Interviewer: The target is transcription elongation factor 1 homolog, with this sequence: MGKRKSRAKPPPKKRMDKLDTVFSCPFCNHGSSVECRIDMKNLIGEATCRICQETFSTTITALSEPIDIYSEWIDECEKVNNLDDDAA

The starting antibody Fv, numbered sequentially along its heavy (H:) and light (L:) chains, is: VH: QVQLVQSGAEVKKPGASVKVSCKAFGYTFTDQPIHWVRQAPGQGLEWVGWIVPEYDITRYAQKFQGRVTMTRDTSISTAYMELSRLRSDDTAVYYCARLVGIGVPRFDSWGQGTMVTVSS VL: DIQMTQSPSSVSASVGDRVTIACQASQYIFTYLNWYQQRPGKAPQLLIYAASTLHSGVPSRFSGSGSGTDFTLTINSLQPEDFATYYCQQHQLGPWTFGGGTKLEIK

Predicted starting complex, target first:
């Protein structure tokens, strides 16, 4: 029983590994290319594009889900772009 | 043995274009992204962009957007970088590098470099 | 972009010395840091990945450490072939960026 947690009423039964790759890569835009890994021992979530191999990691909680890791990746891409403007 | 072999040095005038080639040996060319990194004389390493040869997908550093084009010919396992509207500050050694290691990406093989000199 | 700051920019040392090179990230990058060695007139070569894992064929006198924002490369018992420029590079968030380099010179 992998790390699957239902926070809302999910309509379908979730398969452990394949549903986690429905996300599009923010760098190459390839659909269903992002795989999110959750390491509960170290409390780290990792997102990786299998196509261009861009990566992202973040600190997670026991309640974190793949979409949370992906959403943070998107937010960090936007934040880094704004930071470069400020630091210039 | 993995090897990336680049085209020879180029001397160009401002406003011209240059196309550098990078031929891959010893692995399946379409399996791994190729990155381009340049180094101006006496300076550090600067990322230019990458190409995913299998799908012909590219991404460029914002600084080069509109001036750089990365392409490939999978039949001869060769990646290309073309830089247009050259300026003197484009004078640099241009490297291609292979990216490996899903989840732990790293440049494990580099071409020998191609010196591009832009002078009036 | 995540800025990578290396220090010192250059260091002079003798064969047999121990040298430590620092790399600092402008934000948290976990262990997503690589080190490259560039000998004069040559392409960079992978030295260490994942902050501390030696690439195949790299001598054990090289070691990497750190996580988060502060990283170090240590060279124990310098050899003549180690006089080179060393670059760190982050892959936590694209675009991937390099440090400015640390030139290791013979004293």
């Amino acid at each position: 029983m992998g790390k699957r947690k239902s926070r809302a009423k999910p309509p379908p039964k979730k398969r452990m590994d394949k549903l986690d790759t429905v996300f599009s890569c923010p760098f190459c835009n390839h659909g269903s290319s992002v795989e999110c890994r959750i390491d509960m021992k170290n409390l780290i979530g990792e997102a990786t594009c299998r196509i261009c191999q861009e990566t992202f990691s973040t600190t997670i909680t026991a309640l974190s889900e793949p979409i949370d890791i992906y959403s943070e990746w998107i937010d960090e891409c936007e934040k880094v772009n704004n930071l470069d403007d400020d630091a210039a | 043995q993995v090897q990336l072999v680049q085209s020879g040095a180029e001397v160009k005038k401002p406003g011209a274009s240059v196309k550098v080639s990078c031929k891959a040996f010893g692995y399946t060319f379409t399996d791994q992204p190729i990155h381009w990194v340049r180094q101006a004389p006496g300076q550090g390493l600067e990322w230019v962009g990458w190409i995913v040869p299998e799908y012909d997908i590219t991404r460029y550093a914002q600084k080069f957007q509109g001036r750089v084009t990365m392409t490939r010919d999978t039949s001869i396992s060769t990646a290309y970088m073309e830089l247009s509207r050259l300026r003197s500050d484009d004078t640099a050694v241009y490297y291609c590098a292979r990216l490996v290691g899903i989840g732990v990406p790293r440049f494990d093989s580099w071409g020998q470099g191609t010196m591009v000199t832009v002078s009036s | 972009d995540i800025q990578m700051t290396q220090s010192p920019s250059s260091v002079s040392a003798s064969v047999g010395d121990r040298v430590t090179i620092a790399c600092q990230a402008s934000q948290y990058i976990f262990t997503y840091l690589n080190w490259y060695q560039q000998r004069p007139g040559k392409a960079p070569q992978l030295l260490i990945y994942a902050a501390s894992t030696l690439h195949s064929g790299v001598p054990s006198r090289f070691s990497g450490s750190g996580s988060g924002t502060d990283f170090t490369l240590t060279i124990n018992s310098l050899q003549p072939e180690d006089f080179a420029t060393y670059y760190c590079q982050q892959h936590q968030l694209g675009p991937w960026t390099f440090g400015g380099g640390t030139k290791l010179e013979i004293k």

Designer: All structures and outcomes here are computed predictions, not measurements.

Interviewer: The first trial is L:Leu93→Asp. What does that leucine touch?

Designer: It sits in CDR-L3, against Glu76 and Val80 on a target helix. The swap scores far below the start, with no reliable pose. A carboxylate probably suits neither the nonpolar valine nor the negative glutamate.

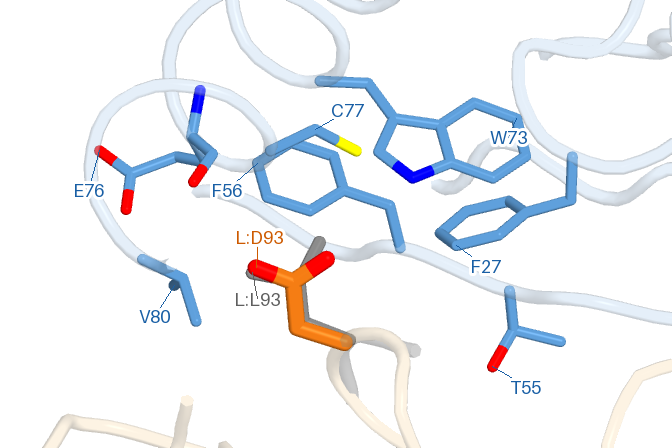
L:Leu93→Asp is overlaid on the earlier pose near target Glu76 and Val80, with the old side chain gray, the new one orange and target residues blue. Dashes in these pictures mark polar contacts in a single prediction; the description keeps to bonds found in a majority of the models.

Interviewer: What about L:Gly94→Ser, next door?

Designer: The glycine only grazes target Phe27 and Glu54. Predicted affinity decreases, and the binding arrangement is uncertain. The loop may need glycine's small size or backbone freedom.

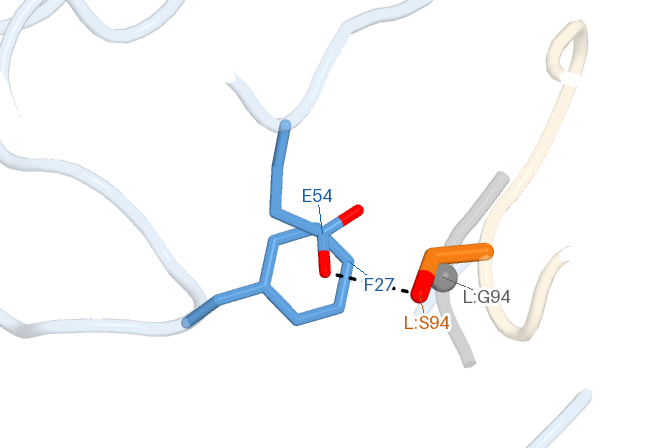
L:Gly94→Ser is shown with target Phe27 and Glu54.

Interviewer: And H:Pro105→Tyr, in CDR-H3?

Designer: Proline rests on target Thr55. The swap brings a large predicted loss and no dependable pose. Tyrosine may be too bulky, or the loop may rely on proline's rigidity.

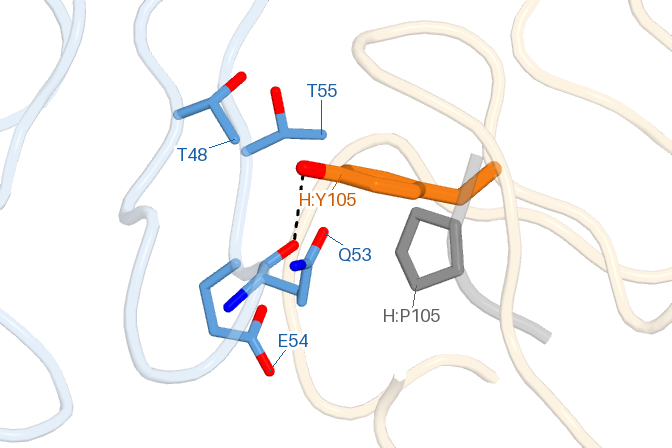
H:Pro105→Tyr appears beside target Gln53, Glu54 and Thr55.

Interviewer: How does L:Tyr32→Ala/L:Gln92→Tyr fare?

Designer: The CDR-L1 tyrosine hydrogen-bonds to target Glu46 and Ser57, and the CDR-L3 glutamine to that serine's backbone. The pair ranks worse and cannot be placed confidently. Lost hydrogen bonds are a plausible cause, though neither swap can be singled out.

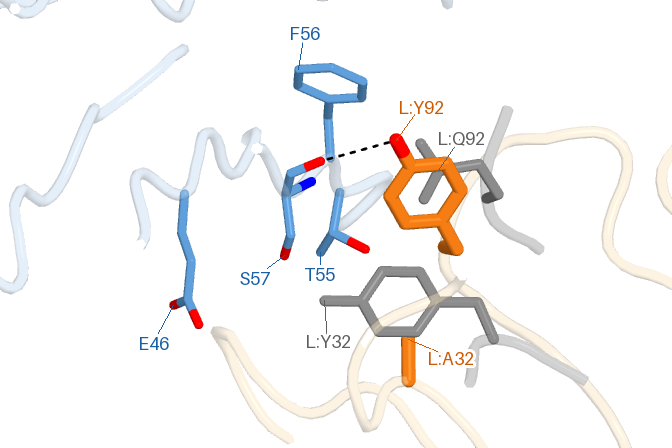
L:Tyr32→Ala/L:Gln92→Tyr is drawn with target Glu46 and Ser57.

Interviewer: What happens with L:Phe30→Ile?

Designer: This CDR-L1 ring lies across Ile44, Ser57 and Thr58 on the target's strands. Isoleucine ranks far worse, without a trustworthy pose. A shorter, branched side chain probably cannot cover the same surface.

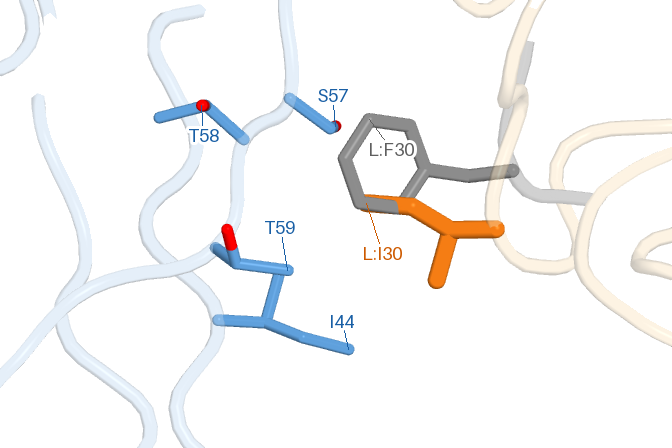
L:Phe30→Ile is shown near target Ile44, Ser57 and Thr58.

Interviewer: And H:Pro33→Ala/L:Gln92→Arg?

Designer: The CDR-H1 proline contacts target Cys52 and Gln53, while the glutamine bonds to the backbone of target Ser57. Predicted affinity decreases sharply, and no convincing pose emerges. Either lost contact could matter, as could the added charge.

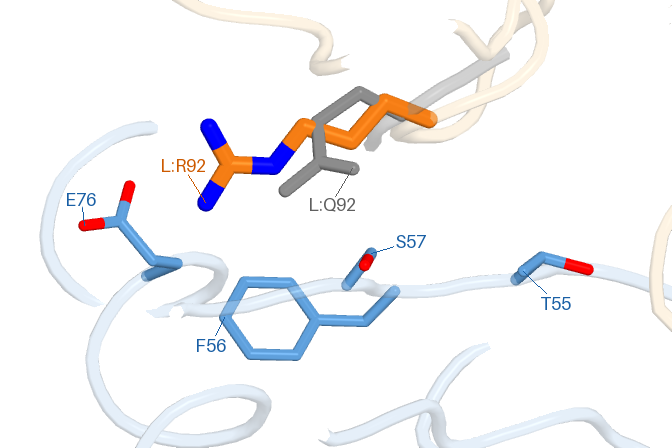
L:Gln92→Arg appears with target Phe56, Ser57 and Glu76.

Interviewer: What does L:Tyr32→Phe do alone?

Designer: It removes the hydroxyl from the tyrosine that bonds to target Glu46 and Ser57. It scores far below the start, which is still the parent sequence. The pose is uncertain, but the result suggests that this position needs a polar tip.

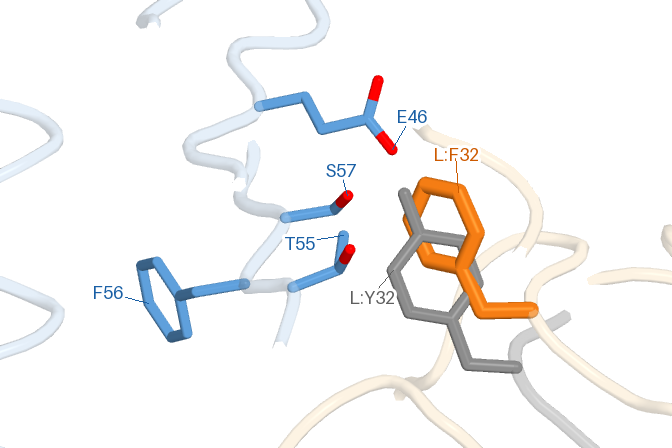
L:Tyr32→Phe is drawn beside target Glu46 and Ser57.

Interviewer: How about H:Leu99→Asn/L:Tyr32→Lys?

Designer: The CDR-H3 leucine leans on target Gln53, and the tyrosine again starts out bonded to target Glu46 and Ser57. This is a predicted gain, and the pair enters the parent sequence.

Lysine forms a salt bridge with Glu46 and hydrogen-bonds to target Thr55 and Ser57. Asparagine and the H:Gly101 backbone both bond to Gln53, while L:His91 loses a bond to Thr55. Lysine plausibly supplies the donor that phenylalanine lacks, plus a complementary charge, but the trial cannot divide credit between the swaps.

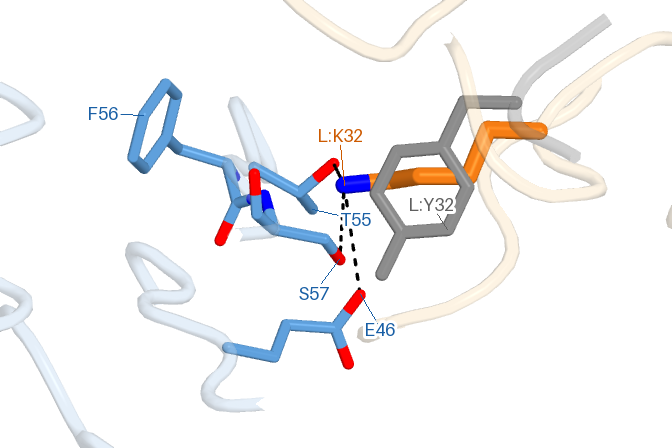
L:Tyr32→Lys is shown with target Glu46, Thr55 and Ser57.

Interviewer: What comes of L:His91→Tyr?

Designer: That CDR-L3 histidine now only brushes target Thr55. Tyrosine scores above the parent sequence and is carried forward. It settles against Thr55, although the benefit could come from removing histidine as much as from adding that contact.

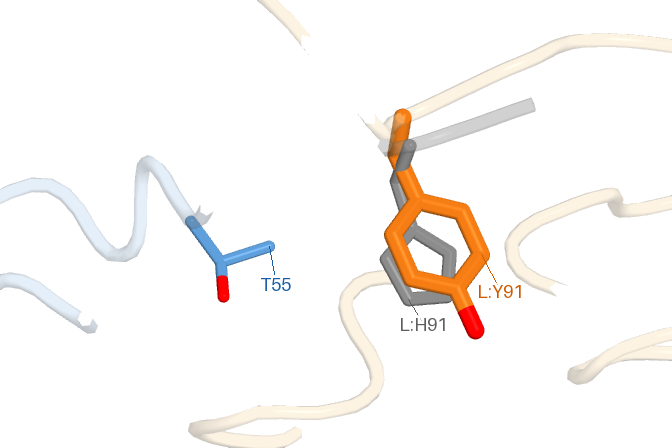
L:His91→Tyr appears next to target Thr55.

Interviewer: And L:Gly94→Ser/L:Trp96→Arg?

Designer: Glycine skims target Phe27 and Glu54. The CDR-L3 tryptophan lies against target Gln53 and Glu54, hydrogen-bonding to the latter. The predicted loss is large.

Serine now contacts Phe27 and arginine makes a salt bridge with Glu54, but H:Arg59 loses its bond to the backbone of target Pro26. A charge pair may be a poor substitute for the broad ring. Serine is also unfavorable alone, however, so arginine cannot take all the blame.

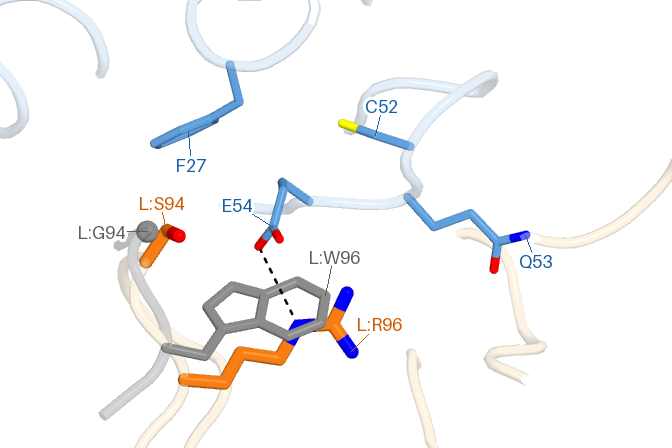
L:Gly94→Ser/L:Trp96→Arg is drawn with target Phe27, Gln53 and Glu54.

Interviewer: What about H:Gly101→Asp, in CDR-H3?

Designer: Glycine bonds to target Gln53 through its backbone. The variant ranks about level with the parent sequence and is not kept. Aspartate preserves that bond, which may explain the tolerance.

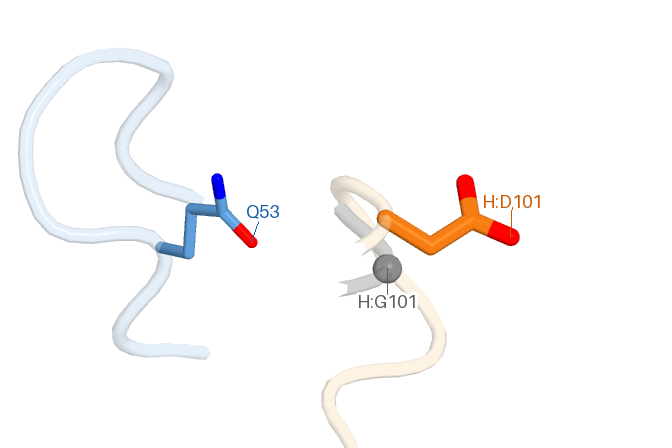
H:Gly101→Asp is shown beside target Gln53.

Interviewer: How does H:Val104→Glu compare?

Designer: This CDR-H3 valine has no persistent contact with the target. Predicted affinity increases, so the swap joins the parent sequence. Glutamate makes no lasting contact either. Elsewhere, H:Gln62 meets target Asp84, L:Leu93 meets target Phe56, and the H:Asn99 backbone bonds to target Gln53. The effect may be indirect, since glutamate's own contacts do not explain it.

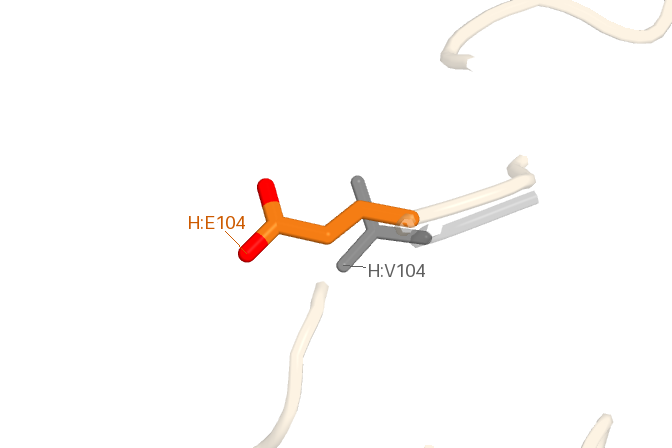
H:Val104→Glu is shown with no target residue close enough to draw.

Interviewer: And L:Tyr91→Thr?

Designer: Tyrosine rests against target Thr55. Predicted affinity is essentially unchanged, and tyrosine stays. Threonine scarcely reaches Thr55, and among other shifts, L:Lys32 loses its bond to target Ser57 while H:Ile102 gains contact with target Thr48. Since threonine does about as well, ring packing alone probably does not explain tyrosine's advantage over histidine.

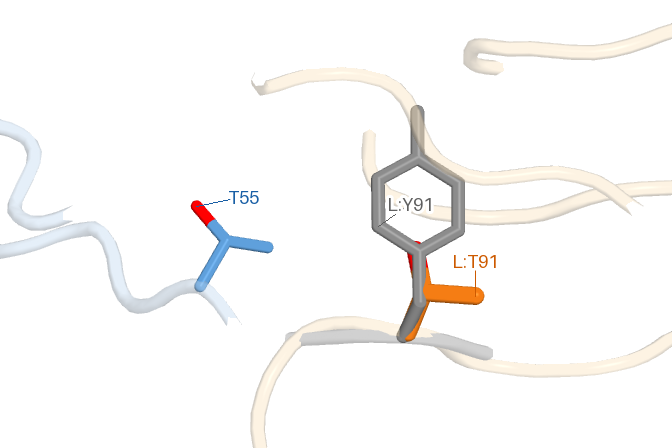
L:Tyr91→Thr appears with target Thr55.

Interviewer: What does L:Phe30→Leu do?

Designer: The ring still covers target Ile44, Ser57 and Thr58. Leucine scores below the parent sequence. It retains Ile44 and Ser57 but misses Thr58, and the H:Asn99 and H:Gly101 backbones lose their bonds to target Gln53. Together with the isoleucine trial, this suggests that the ring's shape and reach matter beyond hydrophobicity.

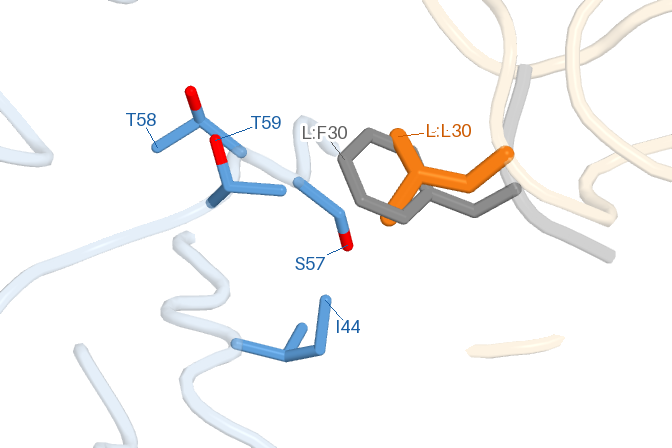
L:Phe30→Leu is drawn near target Ile44, Ser57 and Thr58.

Interviewer: And H:Ile102→Val?

Designer: This CDR-H3 isoleucine touches target Arg50 and Gln53. The two variants score about the same, so isoleucine remains. Valine keeps only the Gln53 contact, implying that touching Arg50 adds little.

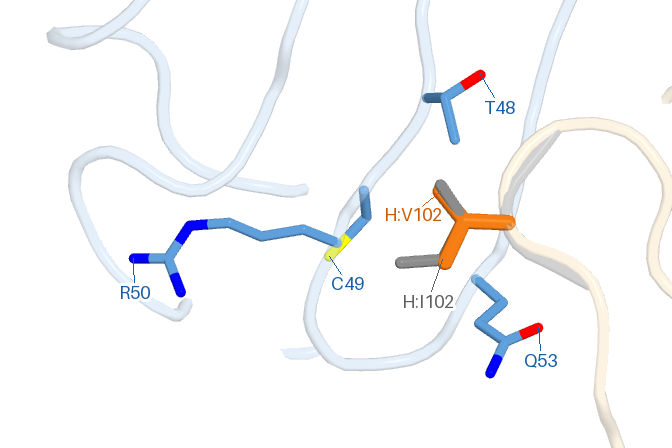
H:Ile102→Val is shown with target Arg50 and Gln53.

Interviewer: Which design ranks best overall?

Designer: The one carrying H:Leu99→Asn/H:Val104→Glu/L:Tyr32→Lys/L:His91→Tyr. It ranks far better than the start, and its interface is confidently predicted. Its sequence is: VH: QVQLVQSGAEVKKPGASVKVSCKAFGYTFTDQPIHWVRQAPGQGLEWVGWIVPEYDITRYAQKFQGRVTMTRDTSISTAYMELSRLRSDDTAVYYCARNVGIGEPRFDSWGQGTMVTVSS VL: DIQMTQSPSSVSASVGDRVTIACQASQYIFTKLNWYQQRPGKAPQLLIYAASTLHSGVPSRFSGSGSGTDFTLTINSLQPEDFATYYCQQYQLGPWTFGGGTKLEIK

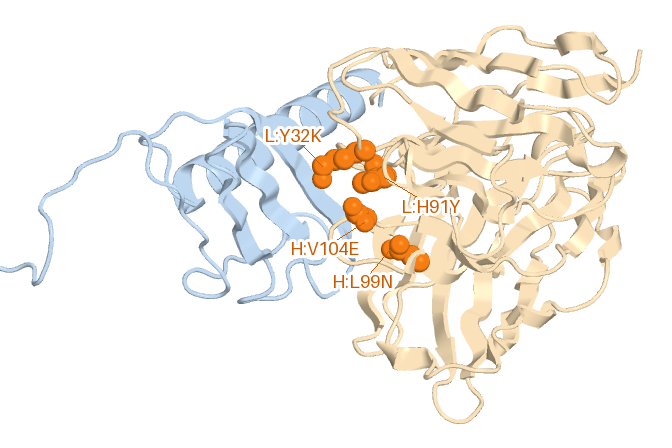
The final complex shows the target in pale blue and the binder in pale orange, with side chains that differ from the start as orange spheres.

Interviewer: So what does this target want from a binder?

Designer: Along the target's strands, the predictions favor an aromatic ring at L:30 and a hydrogen-bond donor at L:32, facing target Glu46 and Ser57. The best combination tried pairs lysine there with asparagine at H:99, facing target Gln53. They also favor nonpolar L:Leu93 against the helix, glycine at L:94, proline at H:105 and glutamate at H:104, away from direct contact.

L:Gln92, L:Trp96 and H:Pro33 seem worth keeping, though the evidence comes only from paired swaps. In CDR-H2, H:Trp50, H:Tyr55 and their neighbors cover the target loops around Phe27 and Ile51 in the model, but no trial tests them. There is room for threonine at L:91, aspartate at H:101 or valine at H:102.

The predictions argue against aliphatic replacements at L:30, a ring without a polar tip at L:32, an acid at L:93, serine at L:94 and a bulky tyrosine at H:105.